User: My target is an Hsp20/alpha crystallin family protein from a Candidatus Lokiarchaeota archaeon.

Target sequence: MSELLEEEKSSEKELEKDKPSKLIAYPQICAMENEDGTGFDIEFQLPGVDKDTIKLKMDDEYIYITGETDTVKYAGFYNLCCPVEPKKAKTSYKEGLLKIHVPYKEIEMHTIDVKIE

Starting design, a 64-residue minibinder: NPRERERYARQQPIIIEVDENDKEDKVLGIIPSEYFDKDGNLLKEEYYLMYLKDGEIRFRKIDQ

Modelled complex:
């Protein structure tokens, strides 16, 4: 009886293995401070990814992105060194290149004068 | 001077063959994240665990 159960499971695996599997990939990422020093310019290379599959999540410290082609599922992550304002992010996607411009978060300073003795 | 802060990070693609029909939670890989100043000096290096949980790809910082 256990041999029959094993044969049935093997047949199911054989049928599932006839389906193409997707690769999972971590994308190429380039990030730079923008020219005027007010934020970051970040690029994710997502060749062949359909814009409608892209999901981009940001907070003030992190960027998380997924997107897929017929054969590849990309998942990427970038930790920003300086807090940003995701509500002011601007994005574009063209020919497999996702560009993100995001300004730094405004800093509230709580300072006191310190005497030099 | 635009080079006083983190200048860039760059990572080549990492390809992992995974059977899409296998929804089992698993480790996919370790992602190095390197951060550089304006002069190209390494400011910090962090490592993230890339893993599959509940059918979702997630990242978690690896403490030393």
């Amino acid at each position: 009886m256990s041999e029959l159960l094993e044969e049935e499971k093997s047949s199911e695996k054989e049928l599932e293995k006839d389906k193409p599997s997707k690769l999972i990939a971590y994308p190429q990422i380039c990030a730079m401070e923008n020219e005027d020093g007010t934020g970051f310019d970040i690029e994710f290379q997502l060749p062949g990814v359909d814009k409608d599959t892209i999901k981009l999540k940001m907070d003030d410290e992190y960027i998380y992105i997924t997107g897929e082609t017929d054969t590849v599922k990309y998942a990427g992550f970038y930790n920003l060194c300086c807090p940003v304002e995701p509500k002011k992010a601007k994005t574009s996607y063209k020919e497999g290149l996702l560009k993100i411009h995001v300004p730094y978060k405004e800093i509230e300073m709580h300072t006191i004068d310190v005497k030099i003795e | 001077n635009p080079r006083e802060r983190e200048r860039y990070a760059r990572q080549q693609p990492i390809i992992i063959e995974v059977d899409e029909n296998d929804k089992e939670d698993k480790v996919l890989g370790i992602i190095p994240s390197e951060y550089f100043d304006k002069d190209g000096n390494l400011l910090k290096e962090e490592y993230y665990l890339m893993y599959l949980k509940d059918g979702e790809i997630r990242f978690r910082k690896i403490d030393q």

Where does the binder sit?

Reply: Mostly against strands, along target Leu23 to Glu33 and Lys73 to Asn79. Its first two strands pair with the target's backbone. All structures and binding changes here are computed from predicted interfaces, not measured.

User: Compare each binder mutant with the incumbent, the best design so far. True or false: with Arg7Lys, Gln12Asn and Ile57Leu, it no longer binds as well.

Reply: True; predicted binding is far worse. In the incumbent, binder Arg7 and Gln12 only graze the target, while Ile57, on the fifth strand, rests against target Ile24, Lys73 and Ala75. The mutant cannot be placed reliably, so no single swap takes the blame.

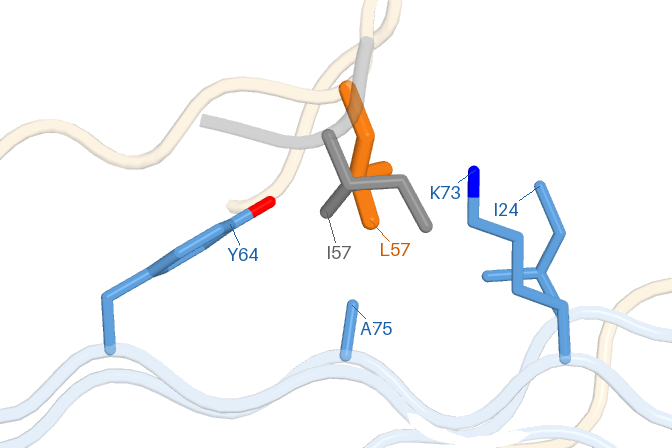
Ile57Leu, with the old side chain gray, the new one orange, and target Ile24, Tyr64, Lys73 and Ala75 blue. These views use one predicted model apiece and draw its polar contacts as dashes; the text goes by what most predictions agree on, which may be fewer bonds.

User: Would Pro13Gly with Ile14Leu strengthen the grip?

Reply: No, modelled binding stays roughly level. Glycine gives up the loop proline's packing against target Gln28, while binder Leu14 keeps the backbone pairing with target Tyr26. Elsewhere, a contact with target Met32 appears and a hydrogen bond to target Asn79 goes.

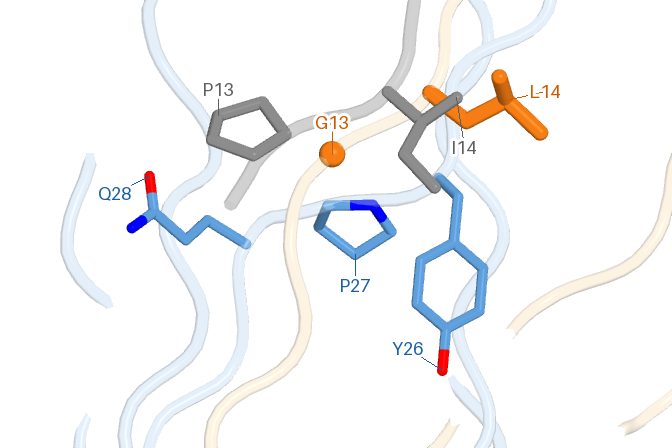
Ile14Leu and Pro13Gly beside target Tyr26, Pro27 and Gln28.

User: I'm curious whether Gln11Val with Tyr48Leu holds the target more firmly.

Reply: No, about as firmly, by prediction. Binder Val11 keeps the first strand paired and adds nonpolar contact with target Ile29. Binder Leu48 still meets target Phe77, but lacks the hydroxyl to bond with target Asn79. Gain and loss may cancel.

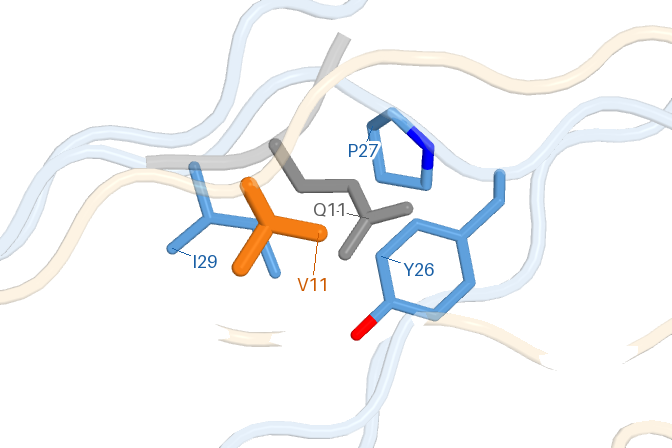
Gln11Val near target Tyr26, Pro27 and Ile29.

User: Give me a call on Pro2Leu, Gln11Tyr and Glu17Asp: keep, cut, or indifferent?

Reply: Cut; predicted binding worsens. Binder position 2 still has no lasting contact, and 17 stays against target Leu23. Binder Tyr11, however, loses the backbone bond to target Ile29 and the packing against target Tyr26, suggesting its ring fits poorly.

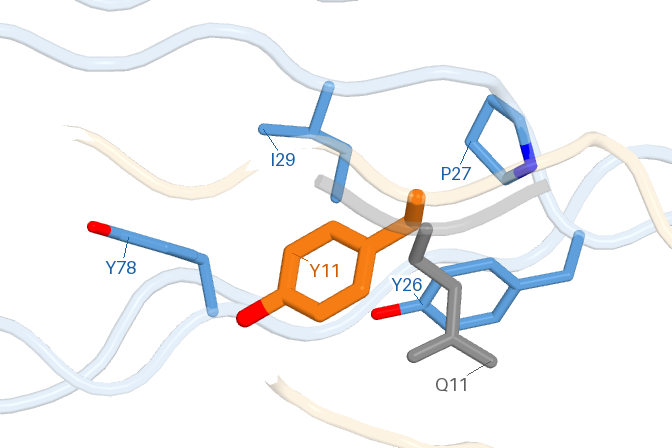
Gln11Tyr with target Tyr26, Ile29 and Tyr78.

User: True or false: Glu6Asp, Arg7Lys and Ile31Leu bind less well than the incumbent.

Reply: True, in the prediction. Binder Lys7 reaches target Cys81 and binder Leu31 stays against target Tyr26, but binder Glu46 loses its hydrogen bond to target Asn79. Mutants that hold level lose that bond too, so the cause is unclear.

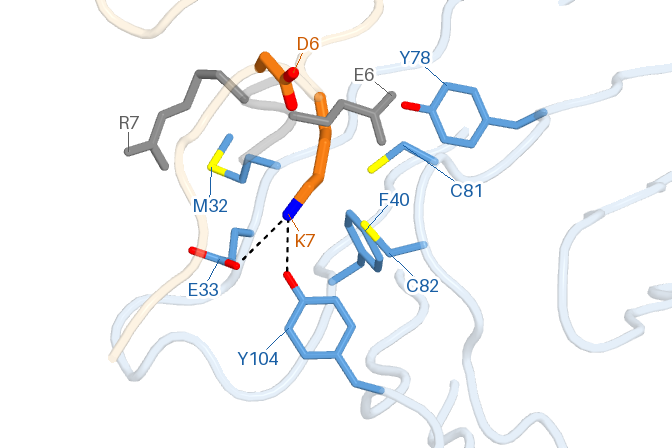
Arg7Lys and Glu6Asp near target Met32, Glu33 and Cys81.

User: Would Arg7Leu, Ala9Phe and Ile14Pro tighten the hold?

Reply: No, they weaken the modelled grip. Binder positions 9 and 14 lose their backbone bonds to target Ala31 and Tyr26. Proline has no amide hydrogen for strand pairing, making it a plausible culprit, though it isn't tested alone.

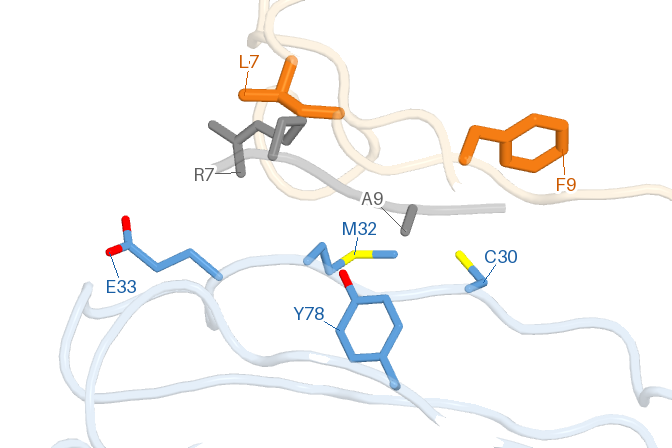
Arg7Leu and Ala9Phe beside target Cys30, Met32, Glu33 and Tyr78.

User: Does Pro13Gly alone leave the target more firmly bound?

Reply: No, predicted binding is about the same. The loop eases off target Gln28, and binder Tyr35, Glu46 and Tyr48 lose their hydrogen bonds to target Asn79. New packing against target Met32 and Ile24 may compensate.

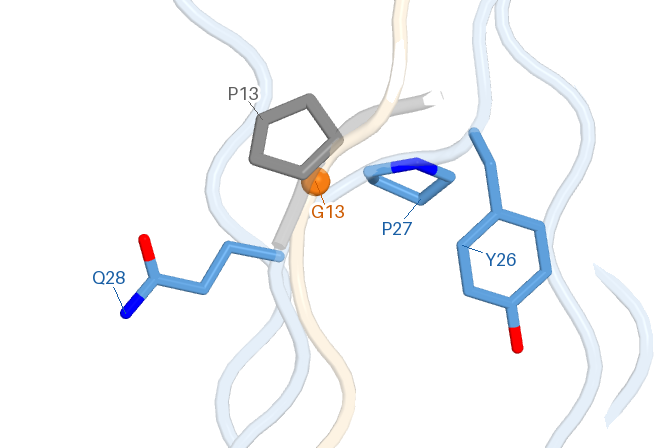
Pro13Gly alongside target Tyr26, Pro27 and Gln28.

User: Your call on Glu6Asp with Ile57Met: keep, cut, or indifferent?

Reply: Cut; computed binding drops. Binder Asp6 loses a faint touch on target Glu33, while binder Met57 retains isoleucine's contacts. A flexible methionine may fit less snugly than a branched side chain, but the contacts don't settle it.

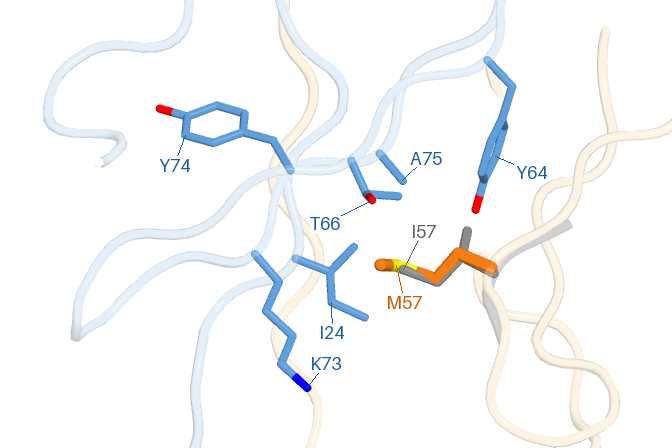
Ile57Met among target Ile24, Tyr64, Lys73 and Ala75.

User: True or false: with Pro13Arg, Leu28Val and Phe59Ile, binding falls short of the incumbent's.

Reply: True, by a large predicted margin, and no trustworthy bound arrangement emerges. In the incumbent, binder Phe59 spans target Tyr26, Tyr64, Ala75, Gly76 and Phe77, and binder Leu28 meets target Ile24. Shrinking both could undermine this hydrophobic patch, although the arginine may also contribute.

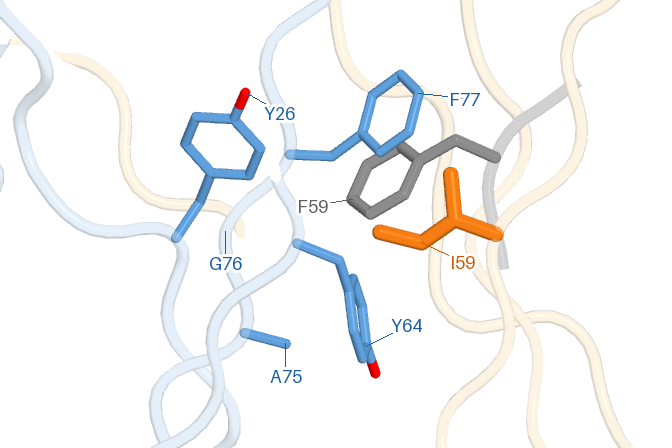
Phe59Ile facing target Tyr26, Tyr64 and Phe77.

User: Would Glu6Pro with Val18Thr strengthen the grip?

Reply: Yes, predicted binding strengthens, and this mutant becomes the incumbent. Binder Pro6 settles against target Cys81, while binder Thr18 keeps valine's contact with target Ile24. Binder Arg5 also reaches target Cys82, and binder Arg7 forms a salt bridge with target Glu33. Proline may steady the loop before the first strand, but neither swap is isolated.

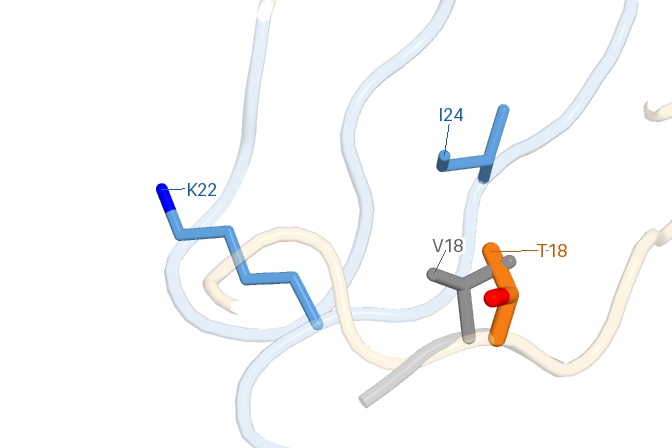
Val18Thr next to target Lys22 and Ile24.

User: I wonder whether Ile16Arg with Glu20Lys binds more firmly than this incumbent.

Reply: No, less firmly in the model, and the binder shifts. Its residue 16, on the second strand, loses backbone pairing and packing with target Ile24, meeting target Leu23 instead. Its residue 20 leaves target Lys22. Positive charges may be ill suited to a nonpolar patch flanked by lysines.

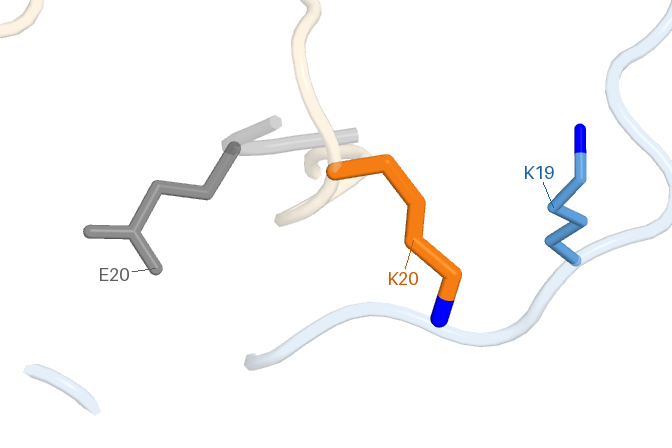
Glu20Lys near target Lys19, with the old binder laid onto the new pose.

User: Keep, cut, or indifferent on Asp19Leu?

Reply: Indifferent; expected binding is flat, so the aspartate stays. Leucine cannot make this loop residue's hydrogen bond to target Ser21, and nearby packing against target Leu23 and Ile24 fades, apparently at little cost.

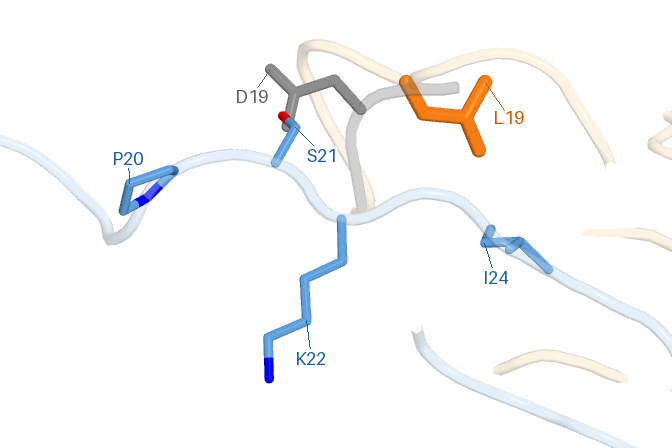
Asp19Leu beside target Pro20, Ser21, Lys22 and Ile24.

User: True or false: adding Pro13Gly to the current incumbent weakens binding.

Reply: False; it is predicted to bind better and becomes the incumbent. Glycine again only brushes target Gln28, but this time no bonds to target Asn79 are lost. No new contact explains the gain; a flexible link between the paired strands may suit this background.

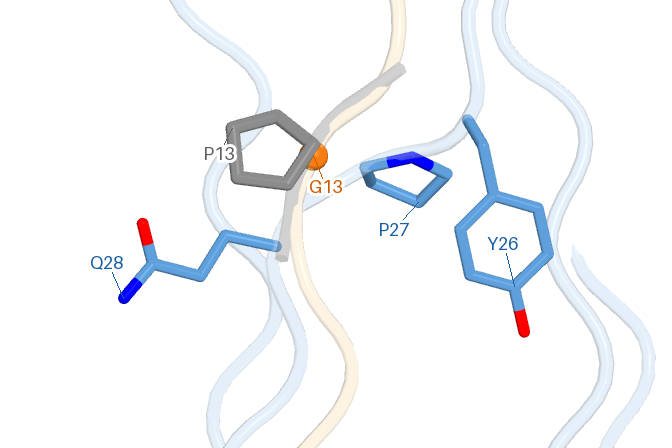
Pro13Gly with target Tyr26, Pro27 and Gln28.

User: Would Gly13His with Leu28Met improve the hold?

Reply: No, the predicted grip weakens. Binder His13 gains packing against target Pro27 and Gln28, and binder Met28 stays on target Ile24. Yet binder Met50 leaves target Tyr26, and binder Ile57 leaves target Lys73, so local gains may cost fit elsewhere.

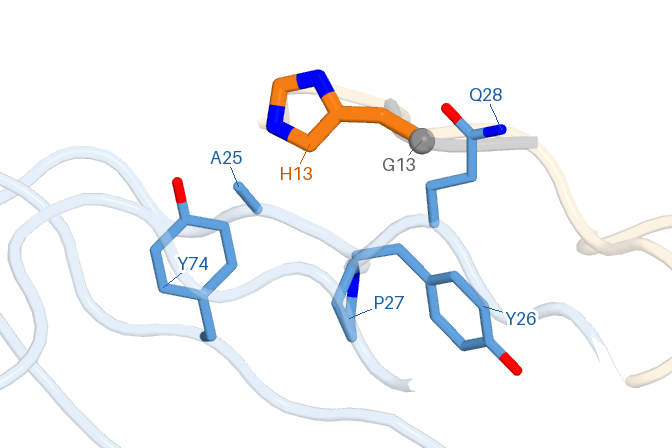
Gly13His near target Tyr26, Pro27 and Gln28.

User: I'm curious whether Ala9Phe, Gln12Tyr and Ile31Val secure the target more firmly.

Reply: No, less firmly, as modelled. Binder Phe9 keeps its strand pairing and adds packing against target Ile29 and Ala31, binder Tyr12 stays peripheral, and binder Val31 still meets target Tyr26. But binder Gln11 loses hydrogen bonds to target Tyr26 and Phe77, which may outweigh the extra packing.

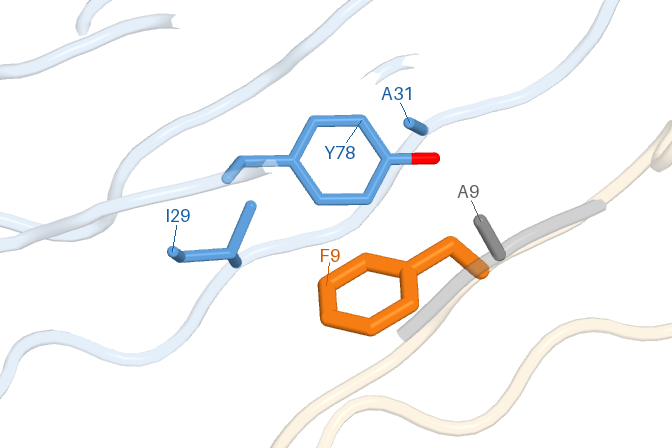
Ala9Phe against target Ile29, Ala31 and Tyr78.

User: Give me a call on Ile15Gly with Thr18Val.

Reply: Cut; predicted binding worsens. Binder Val18 adds a backbone bond to target Lys22, but binder positions 15 and 17 stop packing against target Leu23, and binder Met50 leaves target Tyr26. Glycine, a poor strand former, may loosen the second strand.

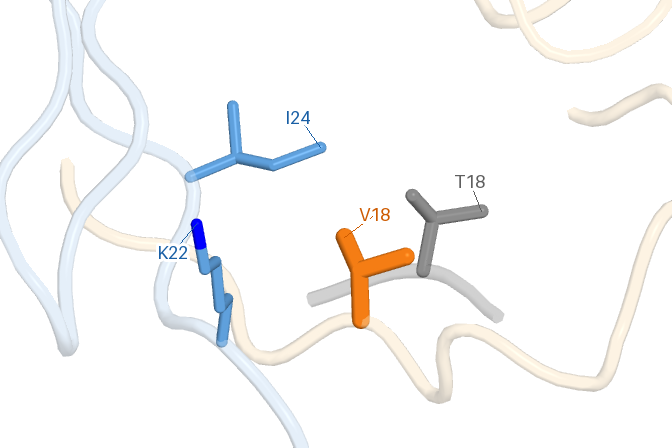
Thr18Val beside target Lys22 and Ile24.

User: True or false: with Arg7Tyr, Ala9Ser and Glu20Val, the binder no longer holds as well.

Reply: False; computed binding improves, and all three swaps carry forward. Binder Tyr7 trades the salt bridge with target Glu33 for packing against target Met32, and binder Ser9 adds a hydrogen bond to target Tyr78. Binder Val20 moves from target Ser21 to pair with target Lys22's backbone, nestling against target Ile24 and Lys73. Both ends of the paired stretch seem better fastened, though the credit cannot be divided.

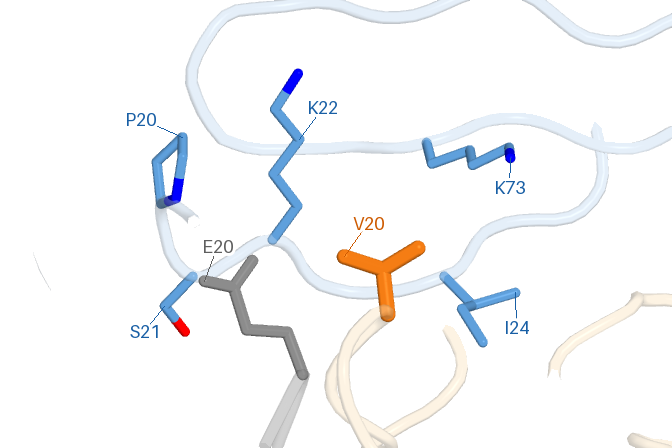
Glu20Val among target Ser21, Lys22, Ile24 and Lys73.

User: Would Ile16Val strengthen the grip?

Reply: No, predicted binding stays roughly where it is, and isoleucine remains. Valine, also branched and well suited to strands, preserves backbone pairing and packing with target Ile24.

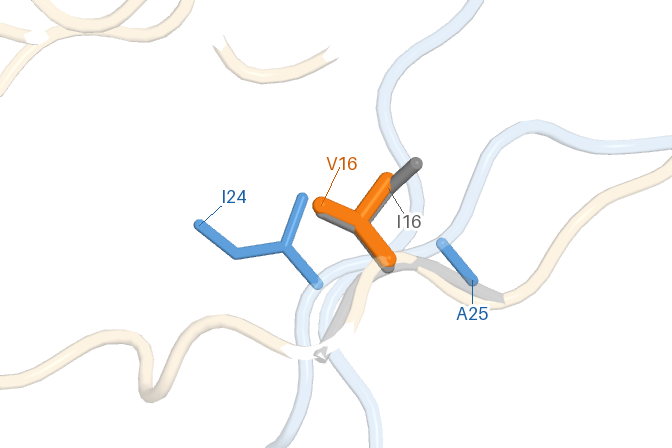
Ile16Val next to target Ile24 and Ala25.

User: Does Asp19Leu on this incumbent leave the target more firmly bound?

Reply: No, less firmly, by prediction. Binder Asp19 now packs against target Ser21 as well as hydrogen bonding to it. Leucine gives up both, and binder Asn21 loses its bond to target Pro20's backbone. This more closely engaged loop may explain why a previously neutral swap now hurts.

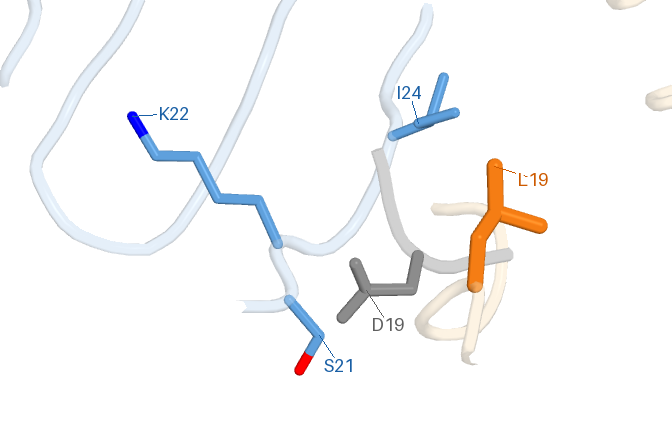
Asp19Leu near target Ser21, Lys22 and Ile24.

User: Which design comes out best overall?

Reply: The one carrying Glu6Pro, Arg7Tyr, Ala9Ser, Pro13Gly, Val18Thr and Glu20Val. It is predicted to bind far better than the start, with a confidently modelled interface.

Final sequence: NPRERPYYSRQQGIIIETDVNDKEDKVLGIIPSEYFDKDGNLLKEEYYLMYLKDGEIRFRKIDQ

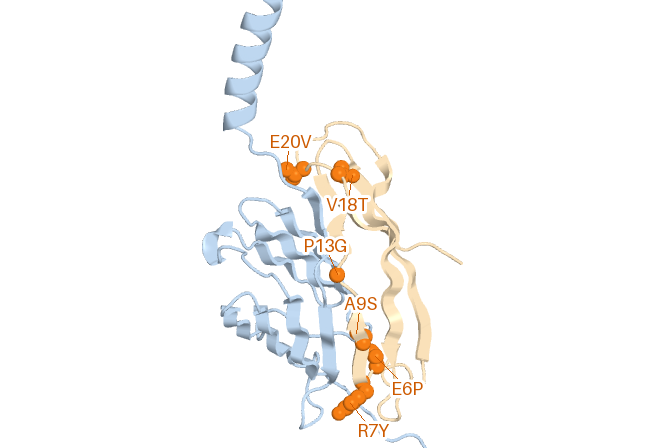
The final complex, with the target pale blue, the binder pale orange, and side chains that differ from the start as orange spheres.

User: What does this target want from a binder?

Reply: The predictions favor extended backbone pairing: binder positions 7, 9 and 11 with target Glu33, Ala31 and Ile29, and binder positions 14, 16, 18 and 20 along target Tyr26, Ile24 and Lys22. Beside this, binder Leu28, Ile31, Ile57 and the aromatic Phe59 cover the nonpolar surface around target Ile24, Tyr26 and Phe77.

Along the binder, they favor proline at 6, tyrosine at 7, a small hydrogen-bonding residue at 9 and valine at 20, though these arrive in combinations. Single swaps support a branched hydrophobic residue at 16 and, depending on the surrounding sequence, glycine at 13 and aspartate at 19.

They disfavor mutants with bulky rings at binder positions 9 or 11, with proline, glycine or arginine in the second strand, or with replacements for Ile57 or Phe59. Those warnings also rest on combined swaps, but they suggest preserving strand pairing and hydrophobic fit before adding contacts.